Designing a minibinder against an M23 peptidase

The target is an M23 peptidase from Microbacteriaceae, or possibly one domain of it. Its binding site combines strands bearing hydrophobic, hydroxyl and charged side chains with loops that present tyrosines and arginines.

Target sequence: MAPRWRWPVRPPHTITRPFSPPATAYGPGHRGVDIAADPGADVLAPADGTVSFAGVVVDRPVVSIRHADGLVSSVEPVVPTVSAGERVSVGQVIGTVAAAPRHEPDGGVHLGARLHGEYVDPALLLASLRHAVLLPLDP

Starting binder, 80 residues long: GLTESEKKFKKMRKDMLKELKEGVKEVKSQKTIEEWKEGFNSHLPELAVLVMGAKDKKKGQQQMVDLFKEMNSILDKREQ

Backbone model:
């Protein structure tokens, strides 16, 4: 069973832009998912881990967390409340959604996932492993 | 010499610029330009971690800013 990540924002959980795997290592594509969130909303650690980076990267604040099993998460734009080297627990507030840089009108956060250094679709990690017992609708 | 992080940063920068310079020759749509720009953003956290492993973090940060500016400049010219 694949490790489960918790959503890095509180509900509603809306992916506004899906993962779009690039054909080449550095070619065009979307190497994570965009998730709807208002500026100032809490951003949560998707799993237990250790912060590998927290701070401004060029023009946006970023938090990256190293998790178990070769997984690394990144979220941006996030004004951090944690620092590199700090251990975090799943669901712990790690910062707040930054107002800038703006991607008007959509806003939100970008969640990236790397497994052993390779970008993977974070939606697969966010998918619920618990299903209602009545009517499963996914394959 | 260079740390492992500095070696990885230099290689990543070289490969990113090479792919961009080749790839922009084929750009025919604004959607593709946006996908290149989103690709830059996706790599920034990884580059930031490599900079934290550098002996001179301030220099590494400046190199990352310069890379970001160069890649955006190339793409902004294609938007015309």
């Amino acid at each position: 069973m694949a490790p489960r990540w918790r959503w890095p924002v509180r509900p509603p959980h809306t992916i506004t832009r899906p993962f779009s795997p690039p054909a080449t290592a550095y070619g065009p594509g979307h190497r994570g998912v965009d998730i709807a969130a208002d500026p100032g909303a809490d951003v949560l650690a998707p799993a237990d881990g250790t912060v590998s980076f927290a701070g401004v990267v060029v023009d946006r604040p970023v938090v990256s967390i190293r998790h178990a099993d070769g997984l690394v998460s990144s979220v941006e734009p996030v004004v951090p409340t944690v620092s590199a080297g700090e251990r975090v627990s799943v669901g712990q507030v790690i910062g707040t959604v930054a107002a800038a840089p703006r991607h008007e009108p959509d806003g939100g956060v970008h969640l990236g996932a790397r497994l052993h250094g390779e970008y993977v679709d974070p939606a697969l990690l966010l998918a619920s492993l618990r299903h209602a017992v009545l009517l499963p609708l996914d394959p | 010499g260079l740390t492992e992080s500095e070696k990885k940063f230099k290689k990543m920068r070289k490969d990113m610029l090479k792919e961009l310079k080749e790839g922009v020759k084929e750009v025919k749509s604004q959607k593709t330009i946006e996908e290149w720009k989103e690709g830059f953003n996706s790599h920034l956290p990884e580059l930031a971690v490599l900079v934290m492993g550098a002996k001179d973090k301030k220099k590494g940060q400046q190199q990352m800013v310069d890379l970001f500016k160069e890649m955006n400049s190339i793409l902004d010219k294609r938007e015309q």

All the structures here are computational predictions, and each outcome comes from scoring the modelled interface, with nothing measured.

Q: Binder W36, in helix 2, rests against target loop residues G27 and P28. What does W36Y do?

A: The score is about level, and the starting design remains the current lead. Tyrosine touches the same residues, so a smaller aromatic ring seems sufficient.

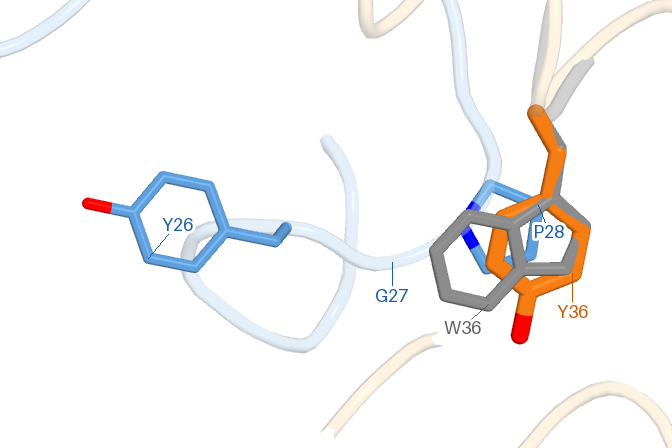
W36Y beside target Y26, G27 and P28, with the old side chain gray, the new one orange and target residues blue. Here and below, any dashes link polar atoms that lie close in one sampled model; the text follows the consensus of the predictions, so the two can differ.

Q: Binder E38 lies against target H30 and forms a salt bridge with R17, close to the like charge of D34. How does E38W fare?

A: It makes little difference and is not kept. Tryptophan still contacts target R17 and H30. Removing the charge may sacrifice an attraction and relieve a repulsion in similar measure.

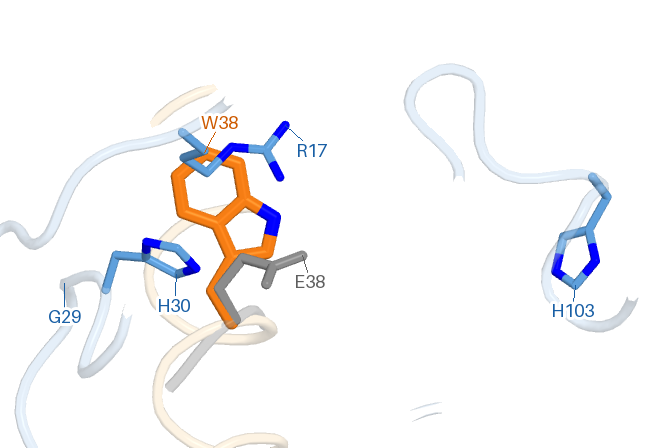
E38W with target R17, G29, H30 and H103.

Q: Binder W36 touches target G27 and P28, while F68 in helix 3 meets target V58. What follows from W36F+F68V?

A: The pair is far inferior by the score and is dropped. The binder can no longer be placed reliably, so contacts cannot explain the result. Shrinking both side chains may remove too much packing.

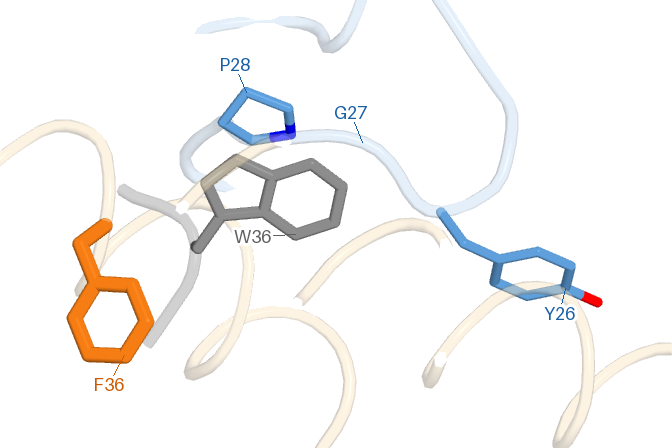
W36F, overlaid on the earlier design's pose, with target Y26, G27 and P28.

Q: Binder E35 touches target P28 and shares a backbone hydrogen bond with G29, and binder V65 contacts target V58. What about E35H+V65F?

A: The modelled interface deteriorates, so neither change stays. Histidine keeps target P28 and hydrogen-bonds to R17, while phenylalanine keeps V58. These contacts offer no clear cause.

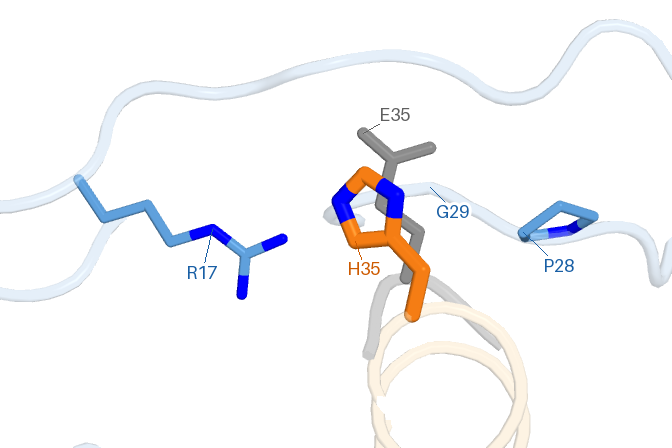
E35H with target R17, P28 and G29.

Q: Binder V49, in helix 2, only grazes target S52 and F53, and binder loop residue E79 has no lasting contact. What does V49D+E79L bring?

A: The modelled interface improves greatly, and this becomes the current lead. Aspartate hydrogen-bonds to target S52 and S64 and forms a salt bridge with R114, while leucine stays out of contact. Binder S42 and H43 gain hydrogen bonds to target R31 and the A25 backbone, respectively, though binder E35 loses its backbone bond. A carboxylate plausibly suits this patch of hydroxyls and positive charge, but the trial does not separate the two changes.

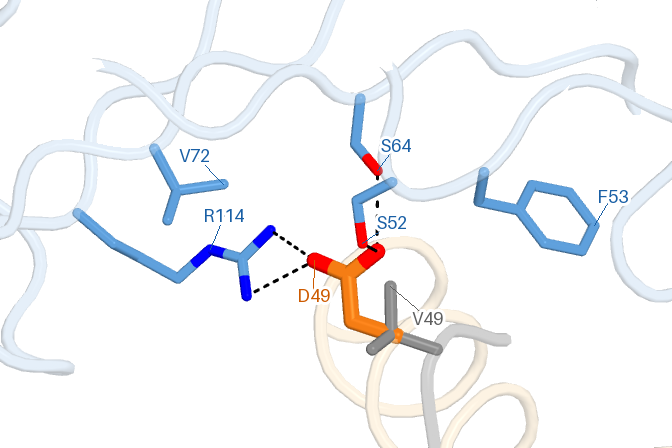
V49D with target S52, F53, S64, V72 and R114.

Q: Binder E46 lies along target R114 and hydrogen-bonds to Y119. What happens when E46D shortens it by one carbon?

A: The variant is far inferior by the score, so glutamate stays. Aspartate forms a salt bridge with target R114 but loses Y119, and binder D49 loses its bond to target S64. Reach appears to matter here beyond charge alone.

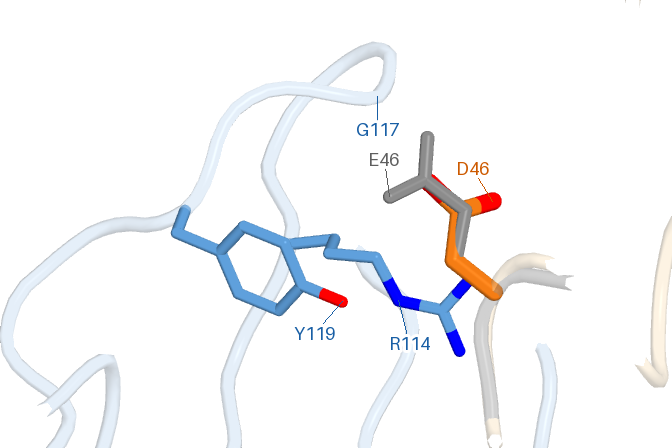
E46D with target R114, G117 and Y119.

Q: Binder H43 sits among target Y26, R31 and Y119, hydrogen-bonding to R31 and the A25 backbone. Binder L44 touches target V57, V58 and R60. How does H43F+L44R compare?

A: It is inferior by the score and is set aside. Phenylalanine preserves the packing without the hydrogen bonds. Arginine bonds to the target's V57 backbone and forms salt bridges with D59 and E76, but approaches positively charged R60. Binder D49 also loses target S64. Either change could be responsible.

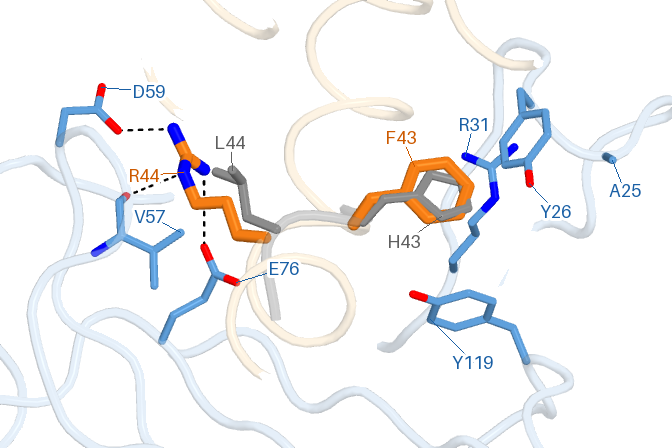
H43F+L44R with target A25, Y26, R31, V57, D59, E76 and Y119.

Q: Binder M16, in helix 1, leans on target Y26, and binder D49 engages target S52, S64 and R114. Where does M16A+D49P leave the design?

A: The modelled interface deteriorates sharply, and the pair is discarded. The binder shifts, alanine loses target Y26, and proline trades the polar network for contact with target F53. Proline may also distort helix 2, although its share of the loss is unknown.

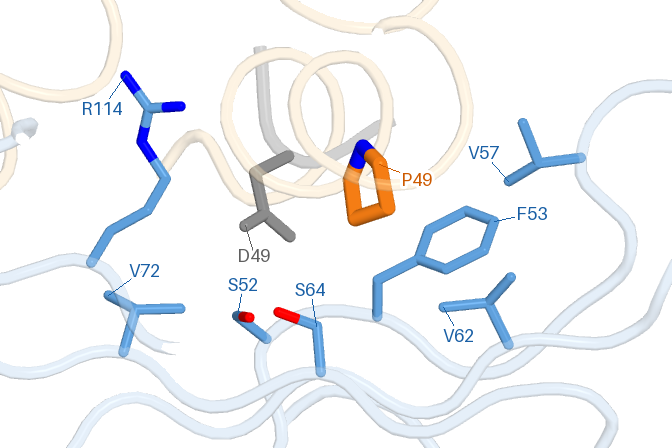
D49P with target S52, F53, V57, V62, S64, V72 and R114.

Q: With binder D49 bonded to target S52, S64 and R114, what does lengthening it through D49E do?

A: The score hardly moves, and aspartate is retained. Glutamate reaches the same partners, suggesting that this patch accepts a carboxylate at either length.

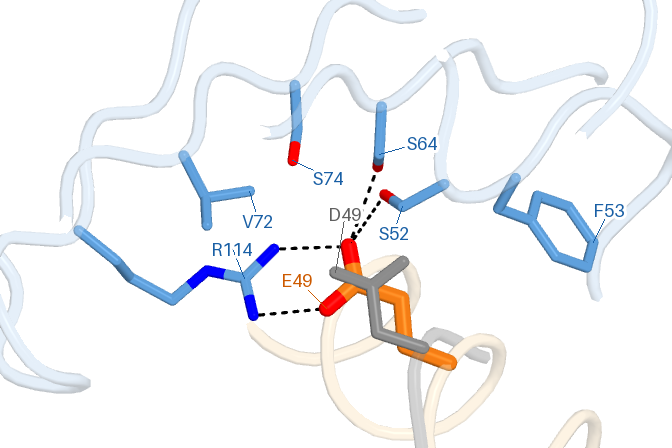
D49E with target S52, F53, S64, V72, S74 and R114.

Q: Binder Q61, in helix 3, just brushes target V56. What is the effect of Q61M?

A: Methionine is superior by the score and joins the current lead. It settles against target F53, where a flexible, nonpolar side chain probably fits better than an amide. Elsewhere, target Y119 gains packing from binder E46 and loses a bond to the backbone of binder S42.

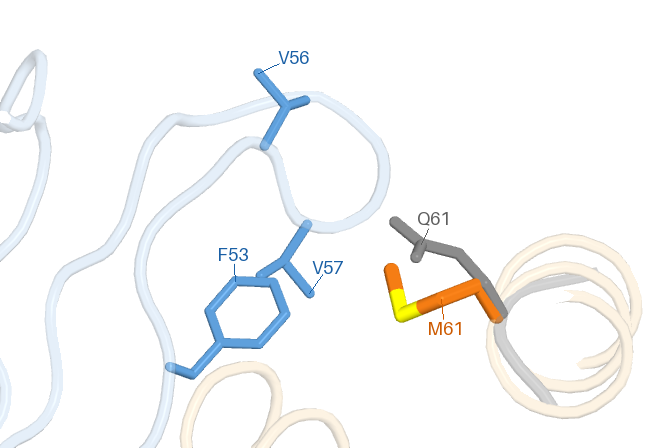
Q61M with target F53, V56 and V57.

Q: Binder H43 still contacts target Y26 and Y119 and hydrogen-bonds to A25 and R31. What comes of H43I?

A: The two designs score about alike, and histidine stays. Isoleucine touches only target Y26 and R31, without hydrogen bonds, so nonpolar packing may be able to stand in for them.

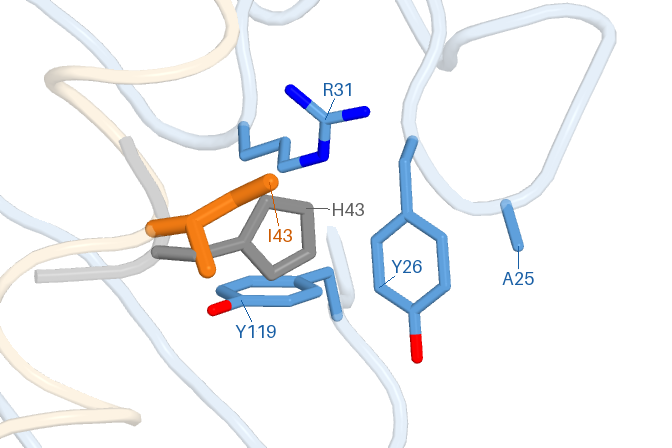
H43I with target A25, Y26, R31 and Y119.

Q: Binder M64, in helix 3, spans target V57 and V58. How does M64I turn out?

A: The modelled interface improves, making this the current lead. Isoleucine keeps only target V57, which binder M61 now reaches too. The compact, branched side chain may let its neighbour fit more snugly.

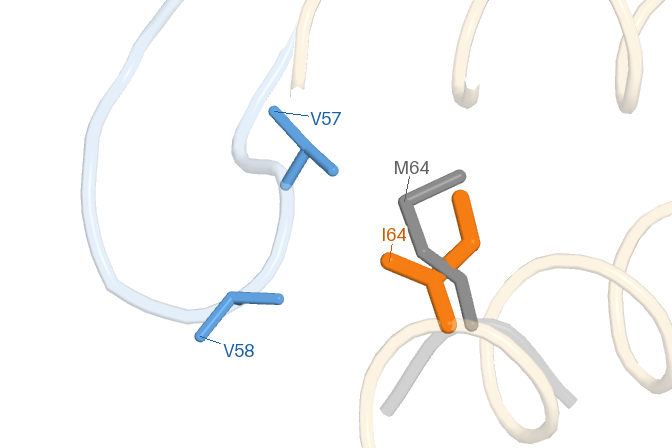
M64I with target V57 and V58.

Q: Binder H43 engages target A25, Y26, R31 and Y119, while binder E46 touches target R114 and hydrogen-bonds to Y119. What does H43R+E46P do?

A: By the score it is inferior, and the current lead stands. Arginine keeps the packing and the bond to target A25, but brings positive charge near R31. Proline touches only target R114, and binder D49 loses target S64. Repulsion, lost hydrogen bonds and helix strain could each contribute.

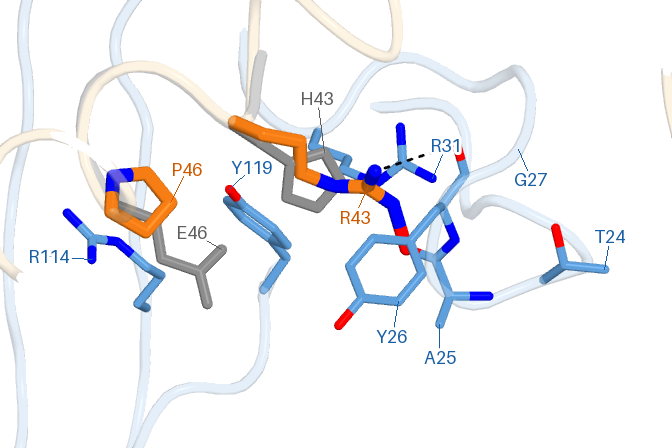
H43R+E46P with target T24, A25, Y26, G27, R31, R114 and Y119.

Q: Binder L44 rests on target V57, V58 and R60. What happens with L44R alone?

A: The result is roughly a tie, so leucine remains. Arginine again bonds to target D59, E76 and the V57 backbone, gains perhaps offset by repulsion from R60 and lost packing on V58. This hints that the earlier H43F+L44R loss involves phenylalanine, though the surrounding design differs.

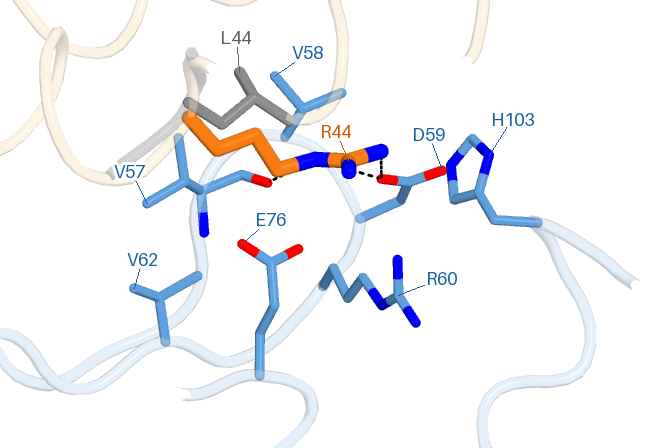
L44R with target V57, V58, D59, R60, V62, E76 and H103.

Q: Binder N41, in helix 2, lies against target R60. How does N41A fare?

A: The score is essentially unchanged, and the change is not adopted. Alanine scarcely reaches target R60, suggesting that this contact contributes little.

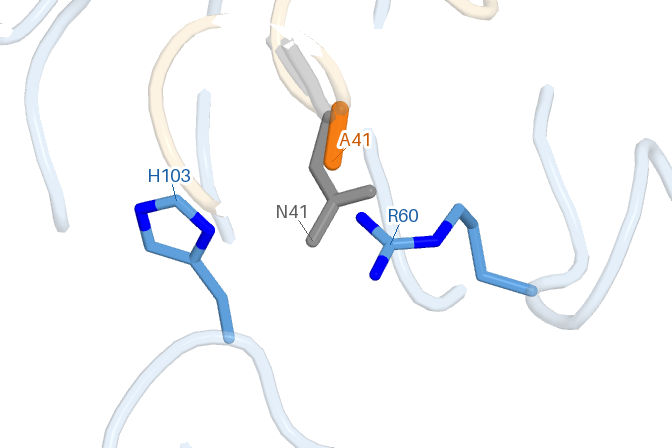
N41A with target R60 and H103.

Q: Binder W36 still covers target G27 and P28. What does W36Y do in the current lead?

A: Again the score holds about steady, and tryptophan stays. Tyrosine now touches only target P28, which appears to be enough.

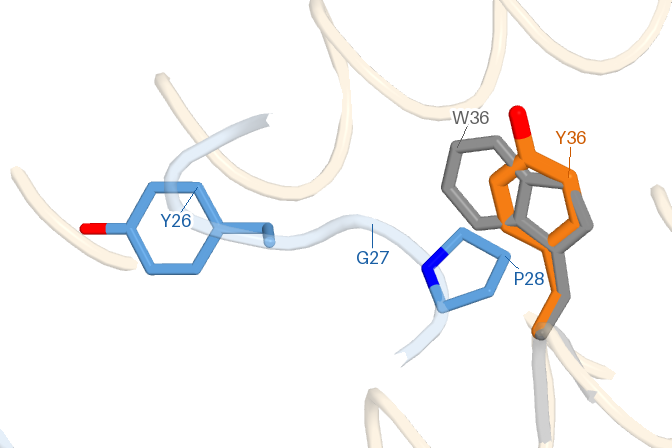
W36Y with target Y26, G27 and P28.

The best design overall carries V49D+Q61M+M64I+E79L. It is far superior to the start by the score, and its interface is predicted with confidence.

Final sequence: GLTESEKKFKKMRKDMLKELKEGVKEVKSQKTIEEWKEGFNSHLPELADLVMGAKDKKKGMQQIVDLFKEMNSILDKRLQ

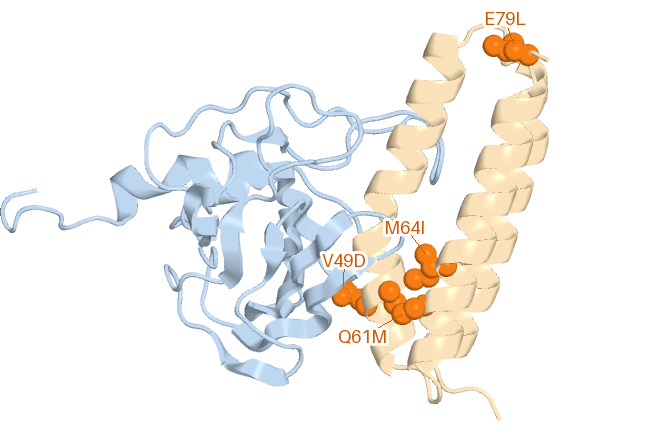
The final complex, with the target pale blue, the binder pale orange and side chains that differ from the start as orange spheres.

The predictions favor a binder whose helix 2 presents acidic side chains around target R114. Binder position 49 takes aspartate or glutamate, bonding to target S52 and S64 as well, whereas position 46 prefers glutamate, which reaches target Y119. In helix 3, they favor methionine at 61 and isoleucine at 64 against the hydrophobic patch of target F53 and V57, with binder V65 and F68 covering target V58.

On the loop side, helix 1 holds target Y26 in the model. Binder position 36 accepts tryptophan or tyrosine, and 43 accepts histidine or isoleucine, while 38, 41 and 44 tolerate the single changes tried. The predictions argue against shortening binder E46. Less certainly, because these changes come in pairs, they also discourage proline in helix 2, phenylalanine or arginine at 43, E35H+V65F, and shrinking 36 and 68 together. An added salt bridge does not by itself ensure stronger predicted binding.